Nanobody design against a PTS subunit IIB

The site posed a problem of mixed chemistry: a binder had to cover a hydrophobic patch while accommodating the acidic and basic side chains around it. The target was the PTS system mannose/fructose/N-acetylgalactosamine-transporter subunit IIB from Coriobacteriales, and the binder was a nanobody (VHH). All structures and changes in binding described here were predicted, and none was measured.

Target sequence: MIKMVRLDERLIHGQVATKWSRLLGVDRIIVADDDAAANDVMQKTLMMAAPDNVKVAIVPVDRAVALCNDPRSSTLEILAIVATPESLLKVVSEVRGVDRVNIGNYGRVAPKRGGRARVMYDANVYADAEEAAVLEQVASLGVPCTVQTIPDDAPRDLMSVLNSKR

Starting nanobody: EVQLVESGGGLVQPGGSLRLSCAASGGTFSRLDLGWFRQAPGKEREFVAAINLSRGRTAYADSVKGRFTISADNSKNTAYLQMNSLKPEDTAVYYCAKMFLDTIEDWGQGTLVTVSS

Numbering is sequential along each chain, with no antibody scheme applied. Every substitution was made in the binder's parent sequence, meaning the best design up to that point.

Variant 1 was N52Q/L101F/T103R. In CDR2, N52 had rested against target T75 and L76; in CDR3, L101 had lain on target I30 and L67, and T103 had grazed target R63. The substitutions made the binder presumably superior to the parent at binding, and were carried forward. Q52 hydrogen-bonded to target D27, while F101 extended its reach to target R28, K55, V56, A57 and L76. The binder's R31 and D33 also gained contacts with target K55. The larger ring plausibly filled the patch better, although no substitution was isolated and R103 sat near the like charge of target R63.

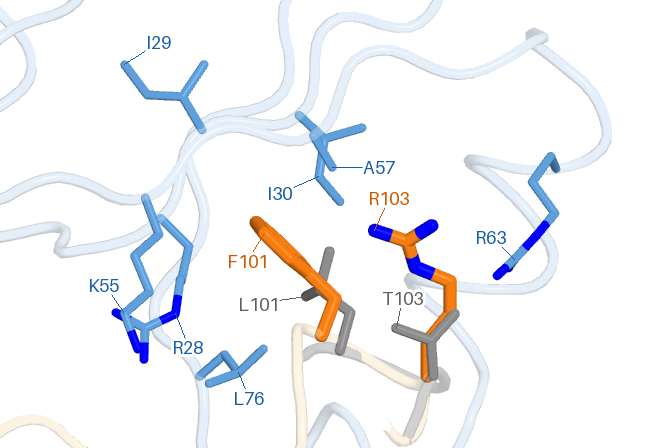
L101F/T103R near target I30, K55, A57, R63 and L76, with old side chains in gray, new ones in orange and target residues in blue. The close-ups each come from a single predicted structure, whose polar contacts are dashed; only those that persist from model to model count as bonds in the text.

Variant 2 was R31D/M99Y/R103T. R31, in CDR1, had made a backbone hydrogen bond to target K55; in CDR3, M99 had leaned on target R72 and R103 had neighbored target R63. Relative to the parent, this was predicted to be a far poorer binder. No reliable complex emerged, leaving the cause unclear.

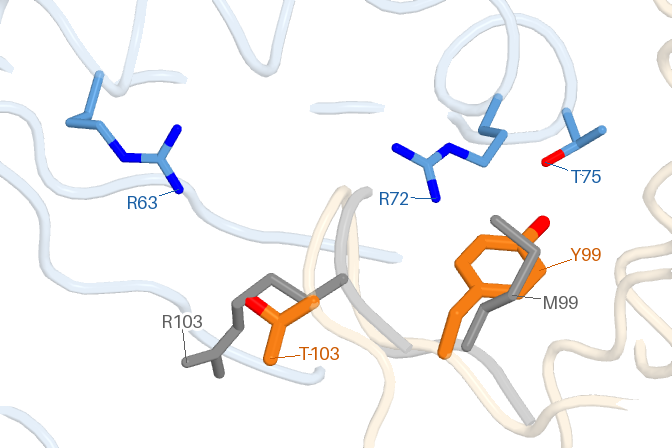
M99Y/R103T with target R63, R72 and T75.

Variant 3 introduced A50S/R55E/R57K into CDR2. A50 had brushed target T75. R55 had hydrogen-bonded to the target's G25 backbone and formed salt bridges with its D27 and E77, while R57 had met target T75 and paired with E77. The predicted hold became much looser, with no dependable placement. Putting glutamate beside two target carboxylates was a likely liability.

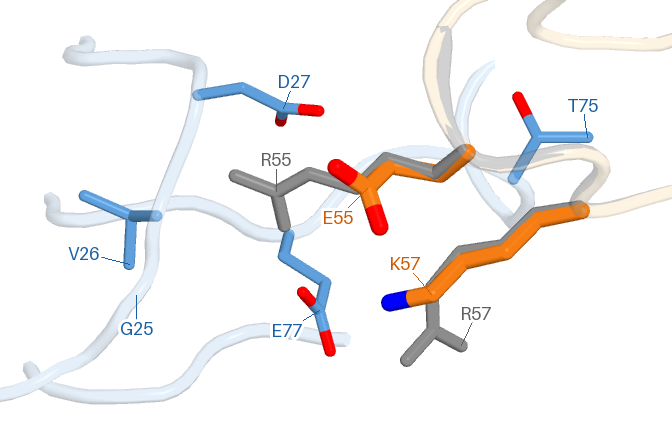
R55E/R57K laid onto the earlier design's pose, near target G25, D27, T75 and E77.

Variant 4, R55K/F101Y, altered the arginine beside target D27 and E77 and the ring over target I30, A57, L67 and L76. For binding, it was predicted to be far inferior to the parent, and its position was uncertain. Lysine preserves charge but lacks arginine's hydrogen-bonding geometry, and tyrosine's hydroxyl is costly to bury; either could have mattered.

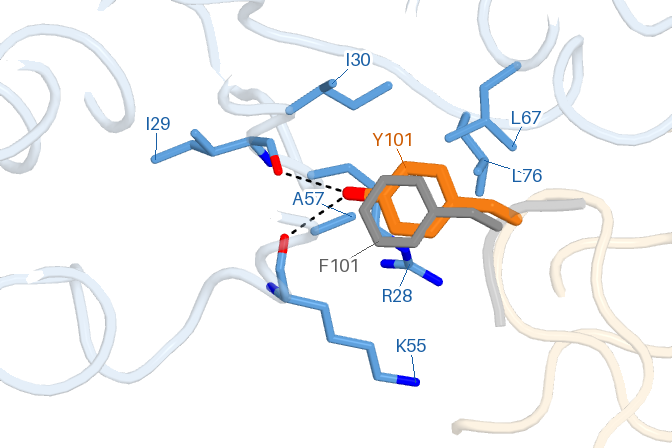
F101Y among target I30, K55, A57, L67 and L76.

Variant 5 was Q52N/M99Y/R103E. Q52 had hydrogen-bonded to target D27, M99 had touched target R72, and R103 had faced target R63. The model made this a poorer binder than the parent. N52 returned to target T75 and L76, Y99 lay against target R72, and E103 formed a salt bridge with target R63. That new pair apparently could not offset losing the D27 bond and the contacts of binder R31, D33 and F101 with target K55.

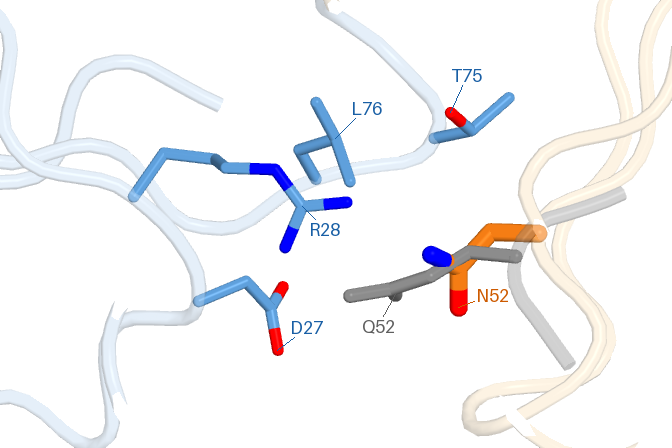
Q52N beside target D27, R28, T75 and L76.

Variant 6, R57N/F101Q, replaced a salt-bridge partner of target E77 and the ring covering the hydrophobic patch. The computed grip was much looser, and no convincing complex formed. A polar amide probably suited target I30, L67 and L76 badly, though the lost charge was also a candidate.

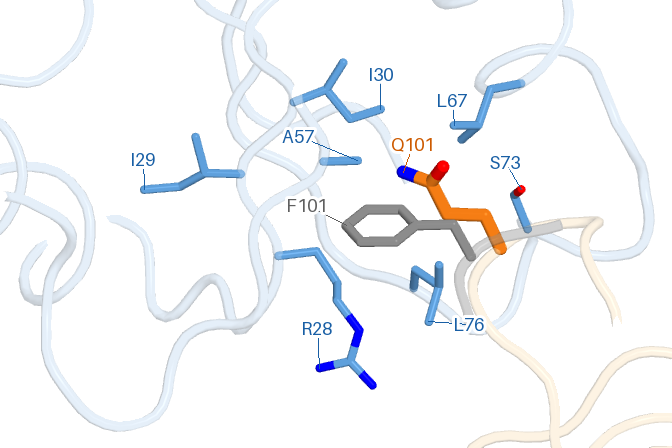
F101Q laid onto the earlier design's pose, near target I30, A57, L67 and L76.

Variant 7 was D33E/R55Y/A59S. D33, in CDR1, had paired with target R28 and K55, and R55 with target D27 and E77; A59, in CDR2, had rested on target S74. Predicted binding was far inferior to the parent's, without a trustworthy orientation. Tyrosine could not replace arginine's salt bridges, and the longer acid may have been misaligned.

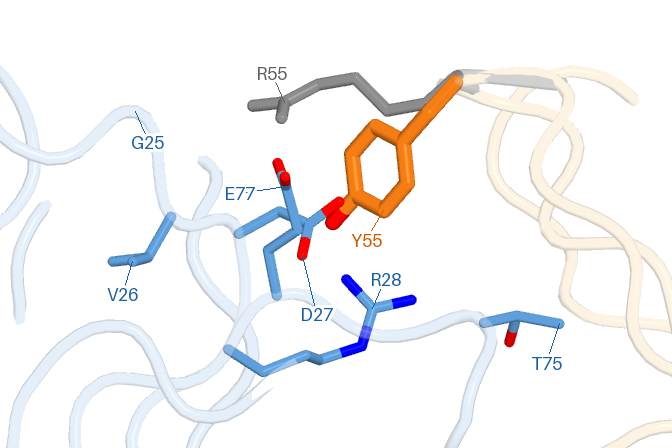
R55Y laid onto the earlier design's pose, near target G25, D27 and E77.

Variant 8, Q52K/S54G, changed two CDR2 residues at target D27: Q52 had hydrogen-bonded to it and S54 had skimmed it. The result was expected to be a much poorer binder than the parent, and could not be placed reliably. Lysine may have been repelled by nearby target R28, or glycine may have loosened the loop.

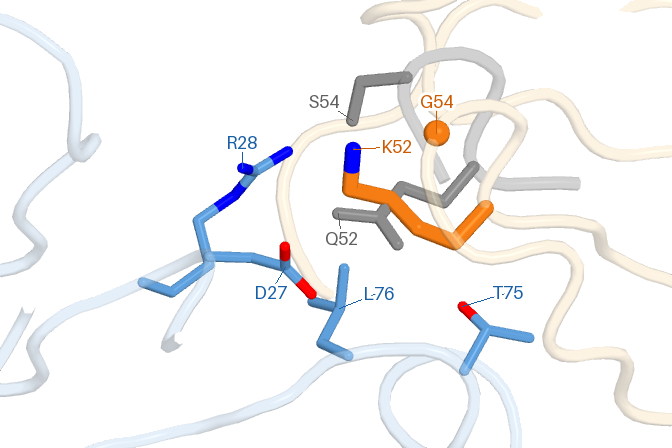
Q52K/S54G with target D27, R28, T75 and L76.

Variant 9 was D33N/R55P. D33 had engaged target R28 and K55, and R55 had engaged target G25, D27 and E77. The modelled hold was far looser, with no settled binding mode. Neither replacement could form salt bridges, and proline may also have distorted CDR2.

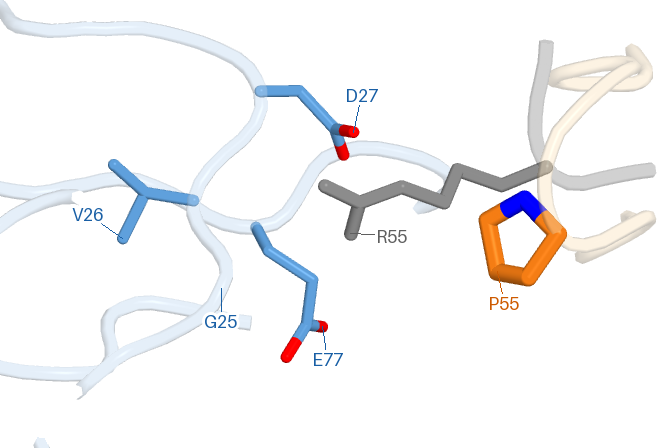
R55P beside target G25, V26, D27 and E77.

Variant 10, M99Y/R103T, revisited the residues next to target R72 and R63, this time keeping binder R31. It was predicted to be far inferior to the parent, again lacking a reliable complex, so the loss in variant 2 had not required R31D. Y99 and T103 had each appeared in a well-placed design, and the contacts did not explain their effect together.

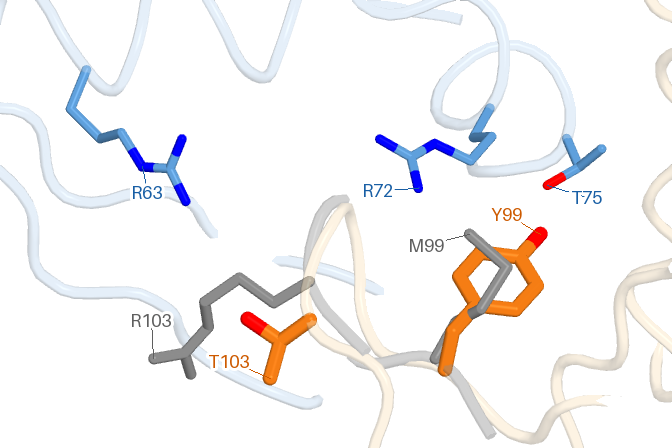
M99Y/R103T near target R63, R72 and T75.

Variant 11 placed F100V/D102E in CDR3. F100 had lightly touched target K55, V56 and A57. D102 had paired with target R63, lain against its L67, D70 and R72, and made a backbone hydrogen bond to R72. Against the parent, this was computed to be a far poorer binder, of uncertain placement. Glutamate's extra length may have spoiled a close fit, or valine may have reshaped the loop.

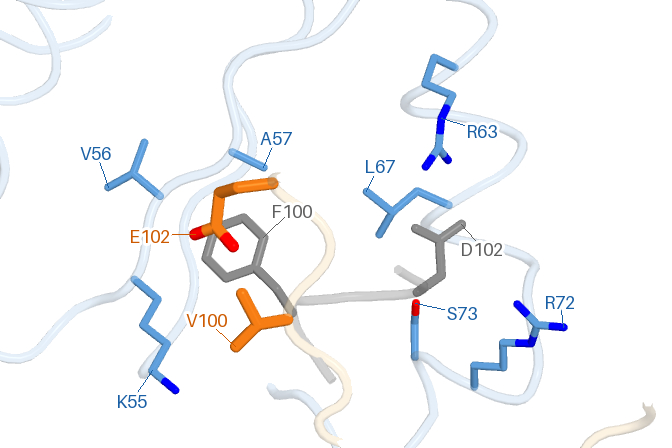
F100V/D102E laid onto the earlier design's pose, near target K55, A57, R63, L67 and R72.

Variant 12, Q52K/D102H, replaced the hydrogen-bond partner of target D27 and the salt-bridge partner of target R63. The predicted grip loosened greatly, and no credible complex appeared. Both changes shifted charge in the positive direction near target arginines, a possible cause.

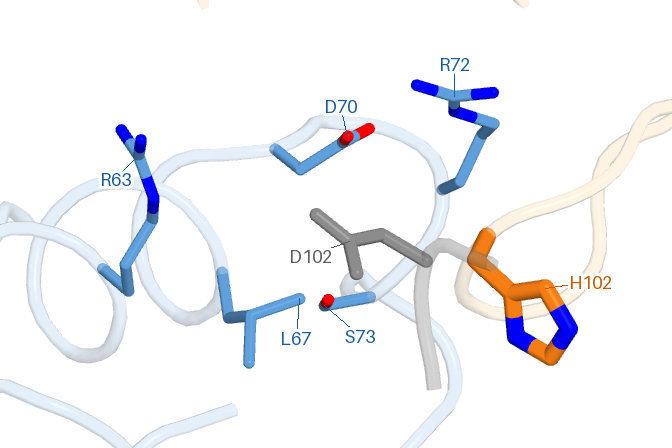
D102H among target R63, L67, D70 and R72.

Variant 13 was R55V/R57Q/M99W. The two arginines had served the target's acidic edge at D27 and E77, and M99 had contacted target R72. In predicted binding it was far inferior to the parent, with no dependable pose. Leaving that edge without either cation was a plausible reason, as was tryptophan's bulk.

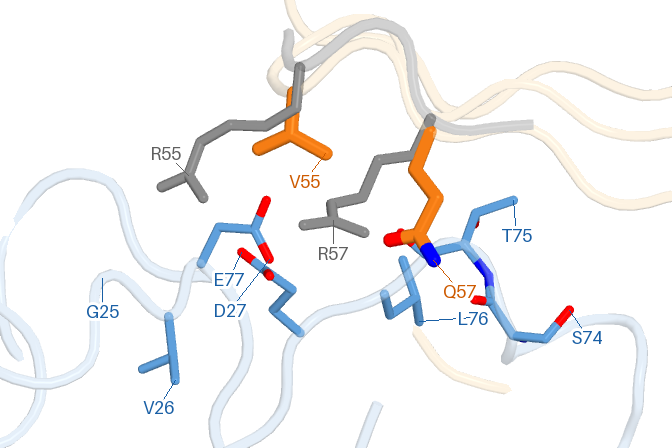
R55V/R57Q laid onto the earlier design's pose, near target G25, D27, T75 and E77.

Variant 14 was R31D/L53I. R31 had made a backbone hydrogen bond to target K55, while L53, in CDR2, had no persistent target contact. Relative to the parent, the pair gave a better predicted binder and was carried forward. D31 kept the bond, and I53 likewise made no lasting contact. The contacts therefore did not explain the gain, though an acid may have been more welcome than arginine near the target's lysine.

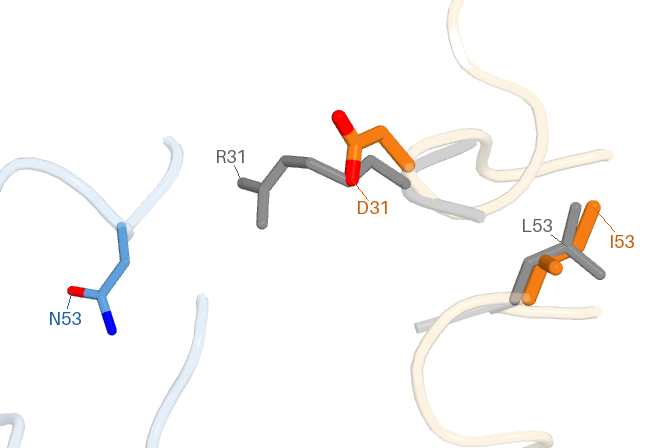
R31D/L53I with target N53.

Variant 15 was D33E/F101Y. In the new parent, D33 had paired with target R28, and F101 had covered the patch around target I30 and L67. The computed hold was much looser, and the complex was unresolved. Both substitutions had appeared in earlier losses, suggesting little room for a longer acid or an added hydroxyl, but neither was tested alone.

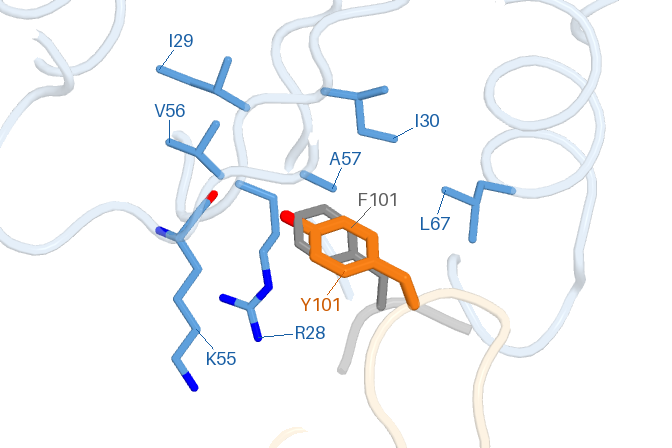
F101Y against target I30, K55, V56, A57 and L67.

Variant 16 was R57N/M99L. R57 had by then formed salt bridges with target D27 and E77 and hydrogen-bonded to the target's T75 backbone; M99 had rested on target R72. The substitutions made the binder presumably superior to the parent at binding, and were kept. N57 retained the T75 bond, L99 only grazed target R72, and binder Q52 gained contact with target L76. A compact amide apparently sufficed while R55 served the acidic edge, which pointed to F101Q as the likelier problem in variant 6.

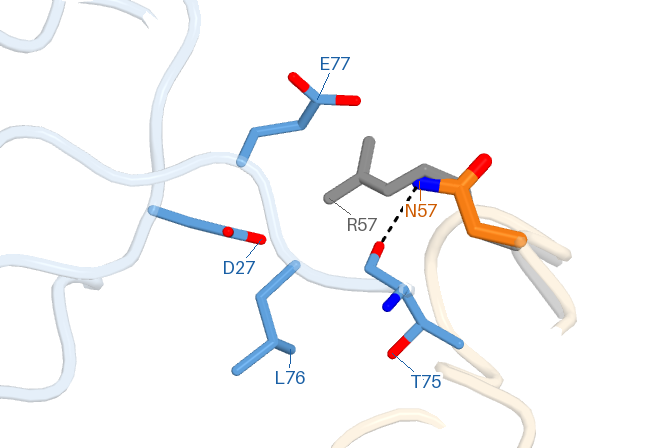
R57N beside target D27, T75, L76 and E77.

Variant 17 was D31N/Q52K/D102S. D31 had made a backbone bond to target K55, Q52 had met target D27 and L76, and D102 had paired with target R63. This was predicted to be a far poorer binder than the parent, with no reliable placement. Removing two acids and adding a lysine probably suited the target's basic residues badly.

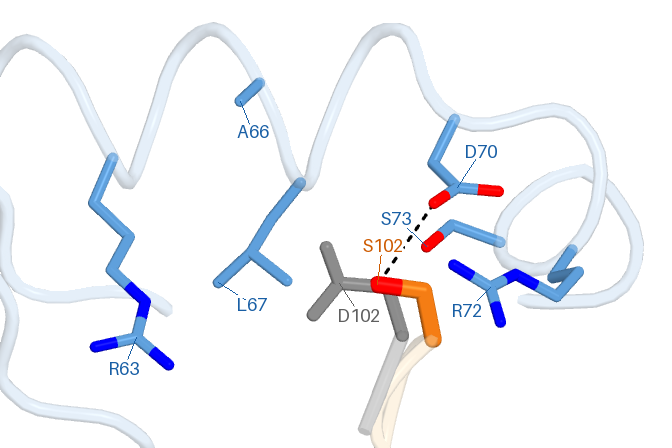
D102S among target R63, L67, D70 and R72.

The best design was variant 16, carrying R31D/N52Q/L53I/R57N/M99L/L101F/T103R. It was predicted to bind far better than the starting nanobody, with a confidently modelled interface.

Final nanobody: EVQLVESGGGLVQPGGSLRLSCAASGGTFSDLDLGWFRQAPGKEREFVAAIQISRGNTAYADSVKGRFTISADNSKNTAYLQMNSLKPEDTAVYYCAKLFFDRIEDWGQGTLVTVSS

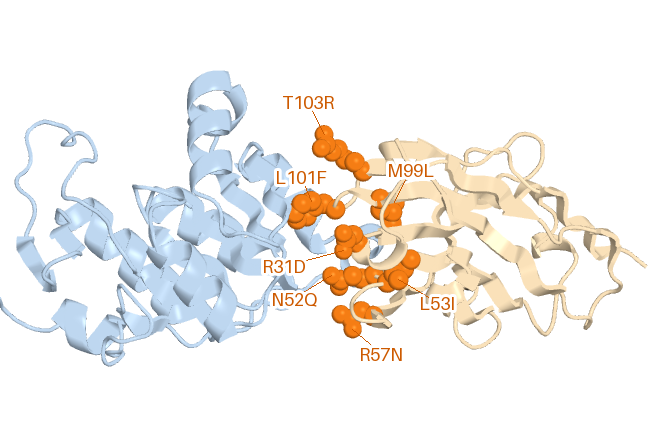
The whole final complex, with the target in pale blue, the binder in pale orange and side chains that differ from the start as orange spheres.

The predictions favored a nonpolar aromatic ring, binder F101, on the target patch of I30, V56, A57, L67 and L76, surrounded by matched charges. These were short acids at binder 33 and 102 for target R28 and R63, and arginine at binder 55 for target D27 and the G25 backbone. Neutral amides suited binder 52 and 57, bonding to target D27 and the T75 backbone. Framework F37 and F47, never varied, rested against target R72, and the best design had aspartate at binder 31, near target K55.

The predictions argued against polar groups at binder 101, lysine at 52, tyrosine or tryptophan at 99, and replacing D33, R55 or D102, even conservatively. Because substitutions always came in groups, these were recurring patterns rather than isolated effects. Extra salt bridges alone were a poor guide: one added at binder 103 accompanied weaker predicted binding, while those at 57 were given up in the best design.